# Reshaping a nanobody's interface with an ABM domain protein

The nanobody covers a largely helical surface of its target, an ABM domain-containing protein from Pseudomonadota. Leucines and isoleucines form nonpolar patches there among serines and glutamates, and the site extends across a loop onto a strand.

Target sequence: MKNLVIVSFPAKVETLDQLKELLEAALPDTRSFDGCISVRTFIEESSNTIHLIEDWETLEHQANYLSWRIETGLLDLLEPLLLGGASSLKATICGPELTDI

Starting nanobody: QLQLQESGPGLVKPSETLSLTCTVSGGSINYSFLYWSWIRQPPGKGLEWIGHIDHDGNTKYNPSLENRVTISVDTSKNQFSLKLSSVTAADTAVYYCARRPMSSLDPLSSNYRGQGTLVTVSS

The two are predicted to dock like this:
Amino acid sequence: MKNLVIVSFPAKVETLDQLKELLEAALPDTRSFDGCISVRTFIEESSNTIHLIEDWETLEHQANYLSWRIETGLLDLLEPLLLGGASSLKATICGPELTDI
Amino acid sequence: QLQLQESGPGLVKPSETLSLTCTVSGGSINYSFLYWSWIRQPPGKGLEWIGHIDHDGNTKYNPSLENRVTISVDTSKNQFSLKLSSVTAADTAVYYCARRPMSSLDPLSSNYRGQGTLVTVSS
Repeated sequence: MKNLVIVSFPAKVETLDQLKELLEAALPDTRSFDGCISVRTFIEESSNTIHLIEDWETLEHQANYLSWRIETGLLDLLEPLLLGGASSLKATICGPELTDI
Repeated sequence: QLQLQESGPGLVKPSETLSLTCTVSGGSINYSFLYWSWIRQPPGKGLEWIGHIDHDGNTKYNPSLENRVTISVDTSKNQFSLKLSSVTAADTAVYYCARRPMSSLDPLSSNYRGQGTLVTVSS
């Protein structure tokens, strides 16, 4: 079963390329993490925001992944790159697809 | 490394307000994808979720307690707090503060939890 999580990275204009490089380096580990089905990346141009469209086997798998990223220092690397620092990173927890609409 | 420490009075009189603070050290409270929770365990009973707050101050409370609960966050002090008003003997419990990733939907789950502090409601 796919569980959708959207993670949004509002970049500063001047650090967008650095954010892309950081994500390019990080995402192989994300895609191979236990329970990760897929990650697609999109940019919202009007806000310099990169959106990760993540599908997970369970939401708890994504929670474990996120805990691992906090403990291994990714947010420290993001701090100078995001408009408003790492606190501006947003996770939208959607869960399973609505199949009855 | 990350530590959560509960502090506050261990004895509260009936009808008064229970007030606890959780101090977070070895990590930051200021991340948008975490909930900071209060959980309690009355003697001989299971864990009960009280509520949570995010870094922006958005709260959600256990419906059975929501009339009496206020949770607040002070990101400049790396702390969050609990106030539970109009206490009775039923509010005697060990109180824990905890960190929960937002994608972890079980409100009792946590990836870090304090040692807990006993609060006794007694005249």

Every structure here is computed, and every verdict on binding is a prediction drawn from a modeled interface, not a measurement. Residues are numbered sequentially along each chain, not by an antibody scheme. Each variant is made from and compared with the best design so far, called the incumbent.

## 1. S103L

By the model, S103L makes the nanobody far less likely to bind, so the starting design remains the incumbent. This CDR3 serine hydrogen-bonds to target Q62 and the backbone of A63, and rests against A63 and I93. Leucine is bulkier and lacks the hydroxyl, which may explain why no reliable complex emerges.

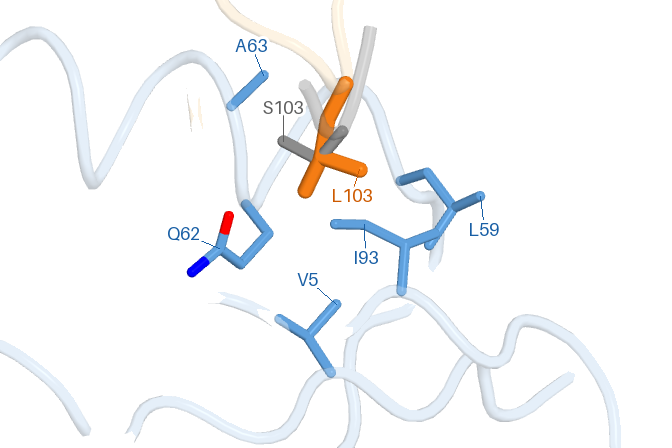
S103L, with the old side chain in gray, the new one in orange, and target residues including Q62, A63 and I93 in blue. In every panel, a dashed line is a polar contact in that particular model; a bond that most other predictions lack is treated as absent in the text.

## 2. N30S

N30S leaves the predicted chance of binding about the same and is not kept. Either side chain at this CDR1 position only grazes target S87, so there seems little to gain or lose.

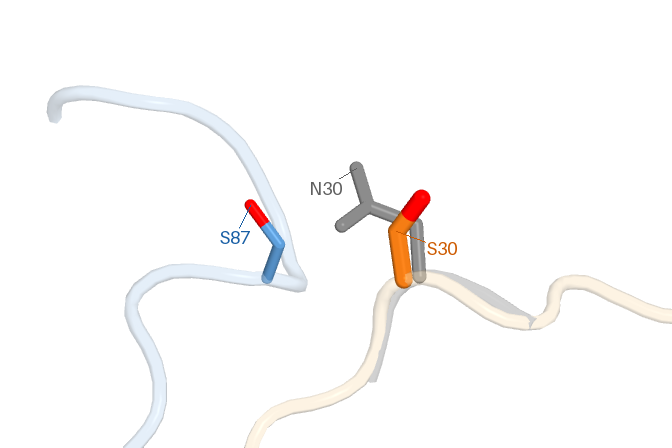
N30S beside target S87.

## 3. S103M

With S103M, predicted binding is far less likely, and the incumbent stays. The model cannot place this variant with confidence. Methionine is flexible, but that apparently does not make up for its size or for losing serine's hydrogen bonds to target Q62 and A63.

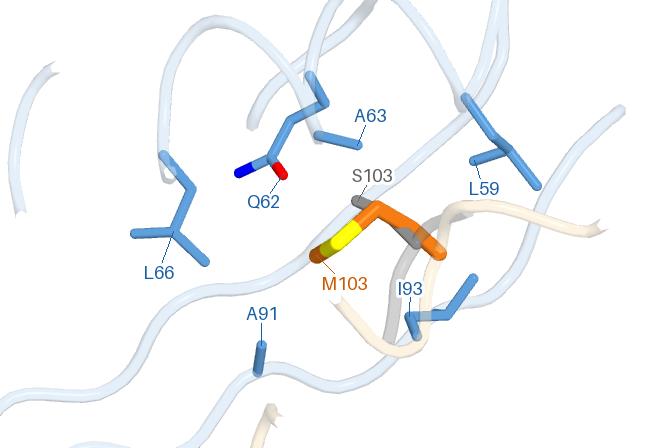
S103M among target L59, Q62, A63 and I93.

## 4. F33Y

The model finds F33Y less likely to bind, and it is dropped. F33, in CDR1, lies against a hydrophobic patch formed by target L66, I70, L75 and L89. Tyrosine yields no dependable binding geometry, perhaps because its hydroxyl adds length and polarity in nonpolar surroundings.

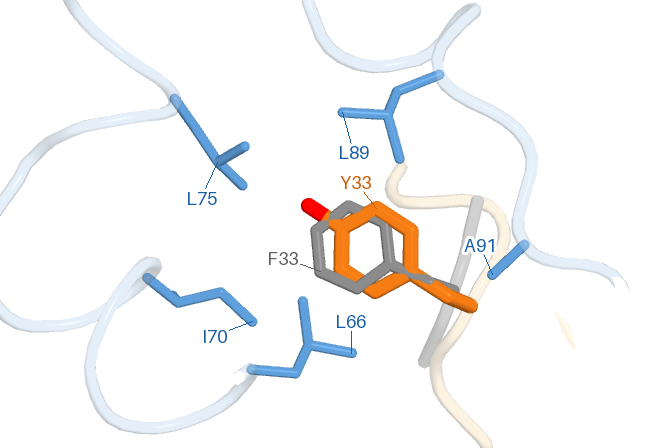
F33Y with target L66, I70, L75 and L89.

## 5. S103N

S103N sharply lowers the modeled likelihood of binding and is discarded. Asparagine can form hydrogen bonds, yet the nanobody's placement becomes uncertain. Polarity alone therefore seems insufficient: the space by target Q62 and A63 probably calls for serine's small size too.

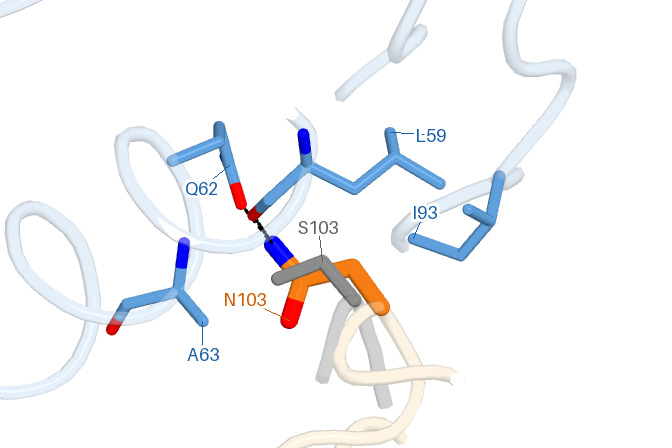
S103N near target L59, Q62, A63 and I93.

## 6. H55Y

The H55Y variant is, by the model, about as likely to bind as the incumbent, which stays. Both rings merely brush target S87, suggesting that this CDR2 position is peripheral.

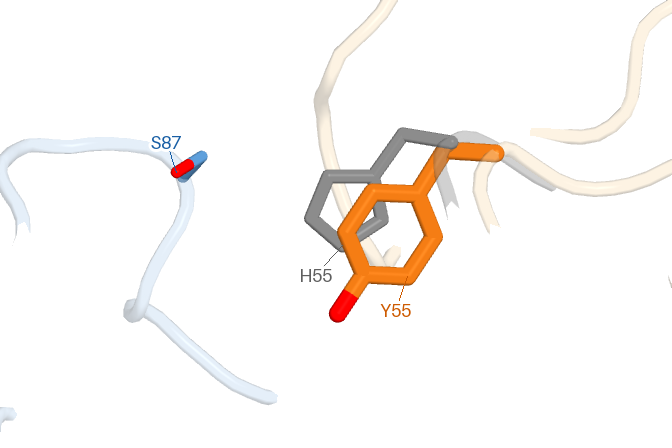
H55Y next to target S87.

## 7. Y112K

Y112K is predicted to make binding more likely, and this variant becomes the incumbent. The CDR3 tyrosine leans on target E71 and hydrogen-bonds to it, whereas lysine makes only marginal contact. The contacts alone do not explain the gain. Attraction between the positive lysine and the negative glutamate, which needs no close packing, is a plausible cause.

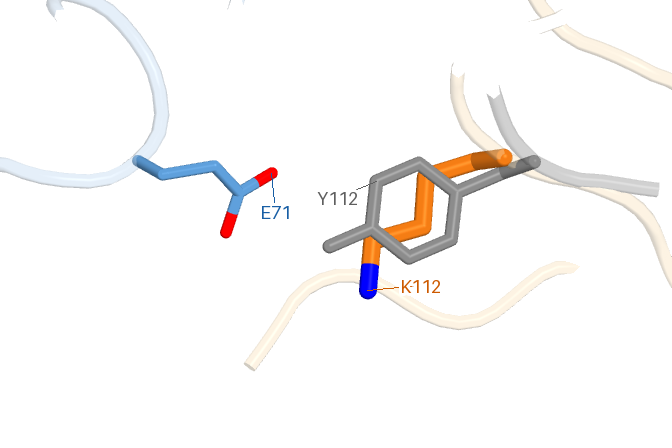
Y112K with target E71.

## 8. L105F

L105F gives a variant the model considers less likely to bind, so leucine stays in CDR3. Phenylalanine keeps the contact with target L59 and reaches I93, while nanobody L34 newly meets target I70. The loss is not evident from these contacts, a reminder that touching more of the target need not mean fitting it better.

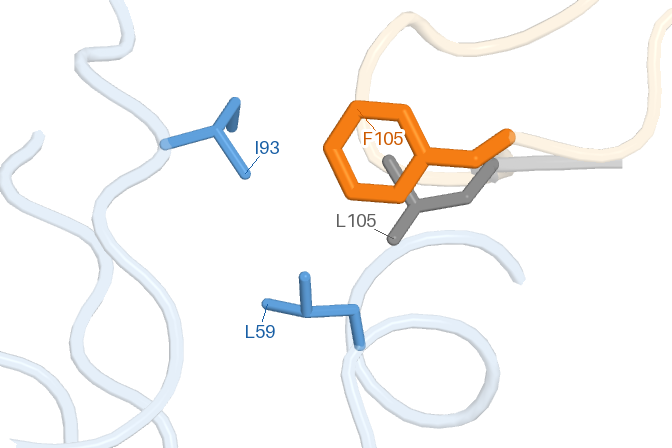
L105F beside target L59 and I93.

## 9. S32F

Binding becomes far less likely in the model with S32F, which is rejected. This CDR1 serine hydrogen-bonds to the backbone of L89 in a target loop. A phenylalanine side chain cannot make that bond and may crowd the loop, consistent with the lack of a convincing modeled complex.

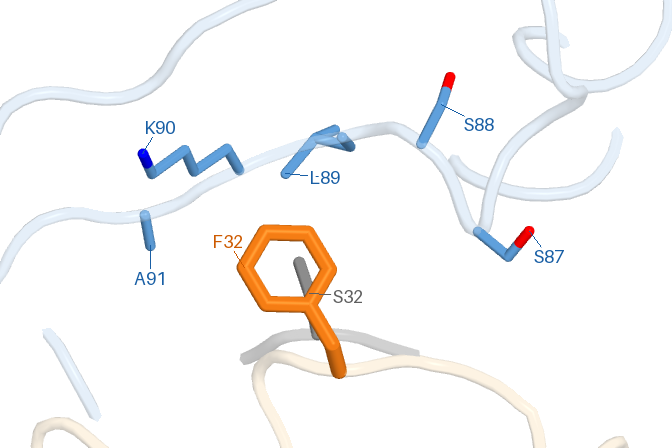
S32F alongside target residues S87 through A91.

## 10. F33W

F33W leaves the nanobody far less likely to bind, by the model, and is set aside. Phenylalanine nestles against target L66, I70, L75 and L89, but tryptophan gives no trustworthy arrangement. Since tyrosine also loses here, the patch appears to disfavor rings that are larger or carry a polar group.

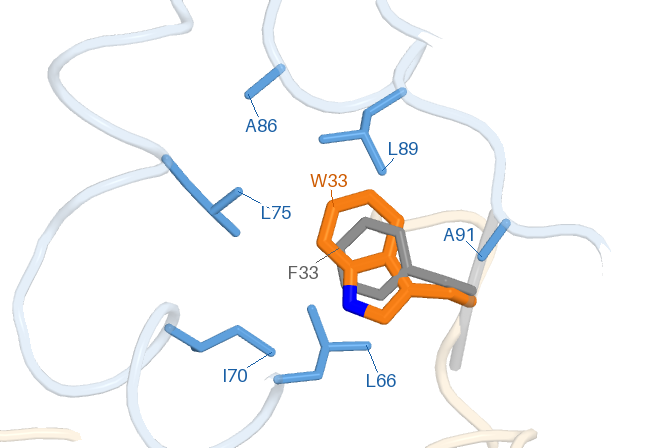
F33W amid target L66, I70, L75 and L89.

## 11. Y31F

The predicted likelihood of binding falls with Y31F, so tyrosine is retained. Both rings at this CDR1 position sit against target L75, A86 and S87. The hydroxyl seems to contribute something, though the contacts do not reveal what.

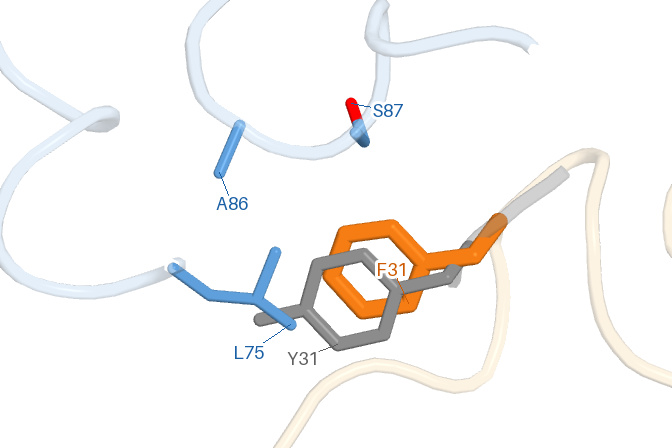
Y31F with target L75, A86 and S87.

## 12. M102I

M102I raises the modeled chance of binding and joins Y112K in the incumbent. Methionine at this CDR3 position hardly reaches target I93, while isoleucine settles against both A91 and I93. Its branched, less flexible side chain probably makes a snugger nonpolar fit with the target strand.

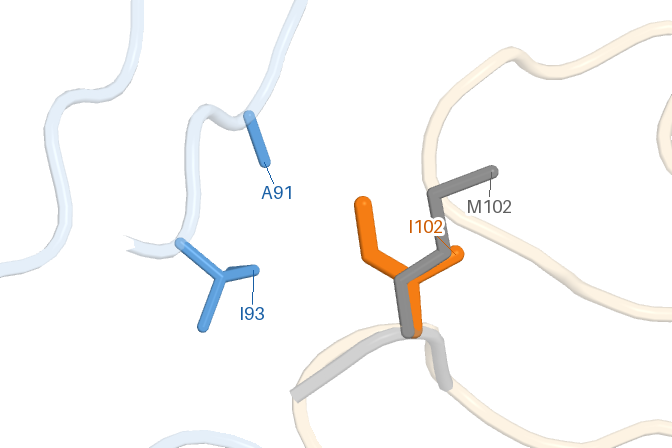
M102I by target A91 and I93.

## 13. P101A

According to the model, P101A makes binding less likely, and the incumbent holds. Alanine preserves proline's contact with target A63, so no lost contact accounts for the result. Proline restricts the backbone and may help hold CDR3 in a suitable shape.

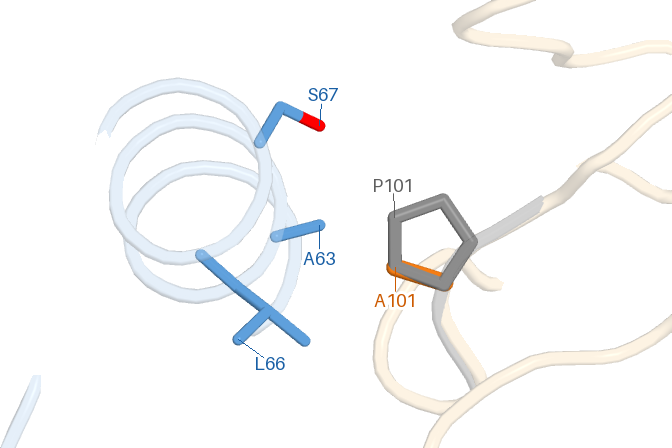
P101A near target A63, L66 and S67.

## 14. S104R

The S104R variant is predicted to be far less likely to bind and goes no further. The CDR3 serine hydrogen-bonds to target E60. Arginine could in principle pair with that glutamate, but the model finds no assured way to seat the nanobody. The long side chain may simply lack room.

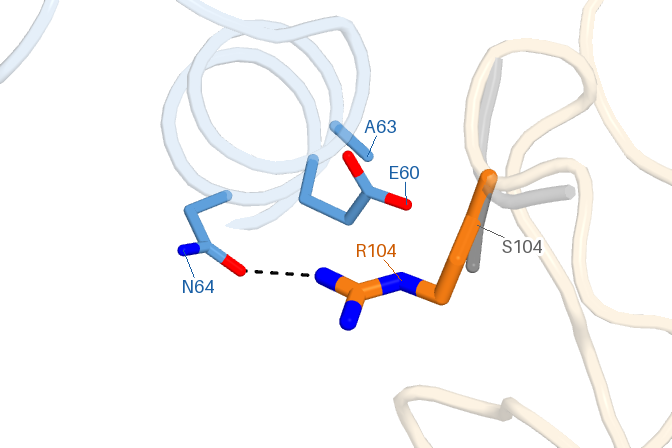
S104R with target E60, A63 and N64.

## 15. Y31L

Y31L reduces the computed likelihood of binding and is not adopted. Leucine still meets target A86 and S87 but gives up tyrosine's packing against L75. A shorter hydrophobic side chain apparently cannot span the same surface.

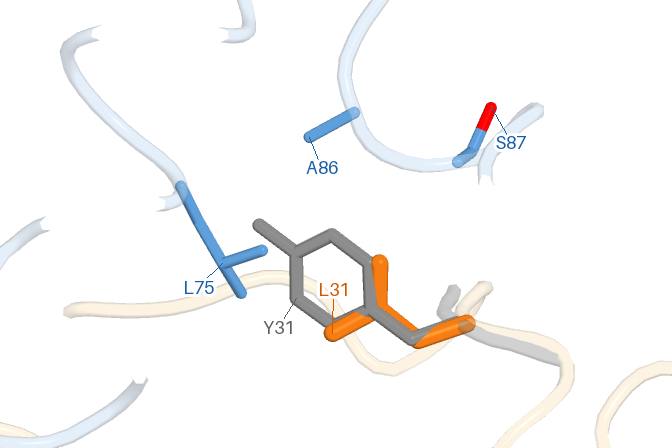
Y31L beside target L75, A86 and S87.

## 16. P101S

With P101S the nanobody is less likely to bind, by the model, so proline remains. The contact with target A63 persists. Elsewhere, nanobody L34 meets target I70, and the hydrogen bond to target S67 passes from nanobody N111 to R99. These shifts, together with the alanine result, fit the idea that proline organizes the loop.

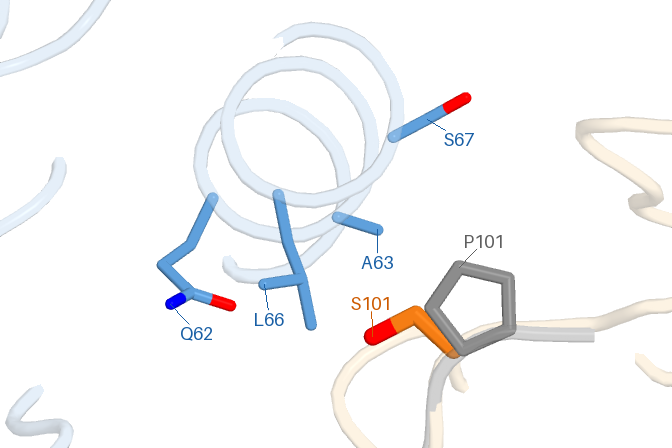
P101S among target Q62, A63, L66 and S67.

## 17. N111D

N111D makes predicted binding far more likely and enters the incumbent alongside Y112K and M102I. Like asparagine, this CDR3 aspartate lies against target S67 and hydrogen-bonds to it, and nanobody R99 now rests on target I70. So modest a shift does not fully explain the large gain. The charged carboxylate may accept a stronger hydrogen bond or help position the nanobody's positive side chains.

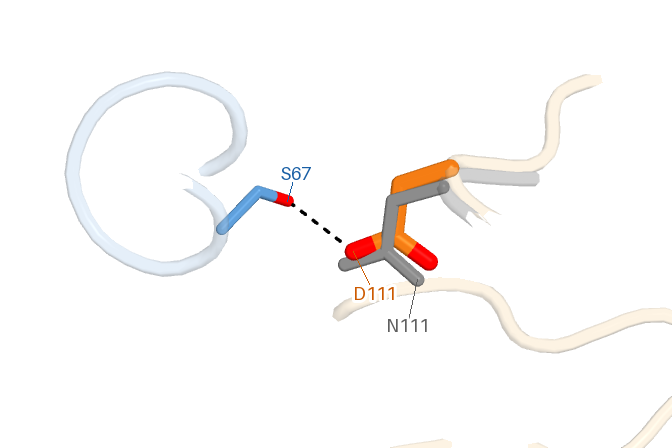
N111D next to target S67.

## 18. Y31S

The model rates Y31S less likely to bind, and the incumbent is unchanged. Tyrosine covers target L75, A86 and S87, whereas serine only skims L75. Nanobody F33 gains contact with target V7 and A91, as does nanobody P101 with target L66, but F33 and R99 both lose their packing against target I70. This rearrangement apparently cannot replace the missing ring.

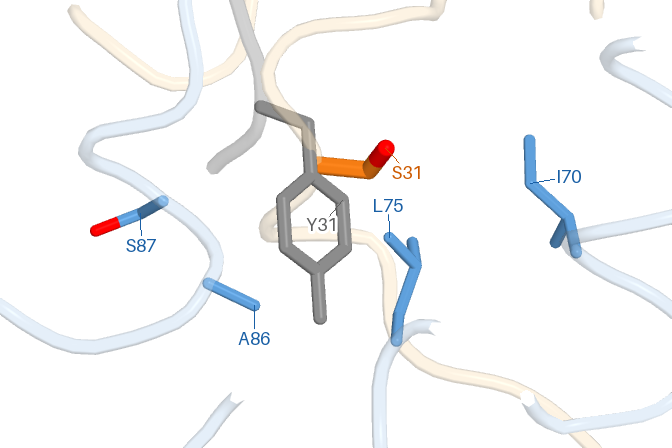
Y31S with target I70, L75, A86 and S87.

## The resulting design

The best design carries M102I, N111D and Y112K, all in CDR3. By the model it is far more likely to bind than the starting nanobody, and its interface is predicted with confidence. In this complex, nanobody K112 forms the salt bridge to target E71 that R99 supplies in the starting design.

Final nanobody: QLQLQESGPGLVKPSETLSLTCTVSGGSINYSFLYWSWIRQPPGKGLEWIGHIDHDGNTKYNPSLENRVTISVDTSKNQFSLKLSSVTAADTAVYYCARRPISSLDPLSSDKRGQGTLVTVSS

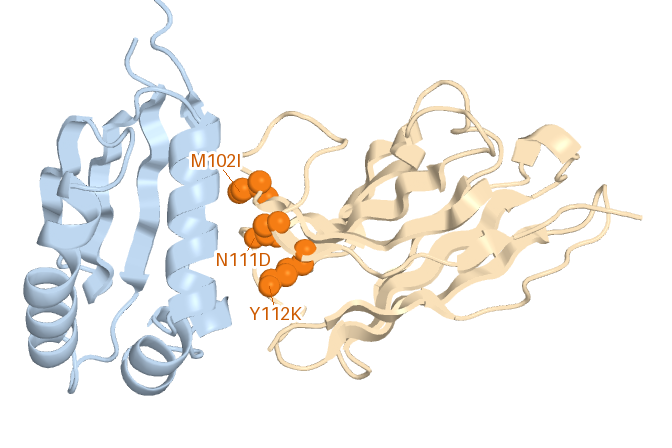
The whole final complex, with the target in pale blue, the nanobody in pale orange, and the side chains changed by M102I, N111D and Y112K as orange spheres.

## What this target wants from a binder

In CDR1, the predictions favor tyrosine at 31 across target L75, A86 and S87, serine at 32 bonding to the target's L89 backbone, and phenylalanine at 33 on the hydrophobic patch around target L66 and I70.

In CDR3, they favor small hydroxyl-bearing serines at 103 and 104, facing target Q62, A63 and E60. Nonpolar packing comes from proline at 101 on target A63, isoleucine at 102 on target A91 and I93, and leucine at 105 on target L59. Charge is favored at particular spots: aspartate at 111 by target S67 and lysine at 112 by target E71, with nanobody R99 lying against target I70.

The predictions argue against putting bulkier residues in place of the serines at 32, 103 and 104, enlarging the side chains at 33 or 105, trimming the tyrosine at 31, or replacing the proline at 101. The changes tried at the peripheral positions 30 and 55 make little predicted difference.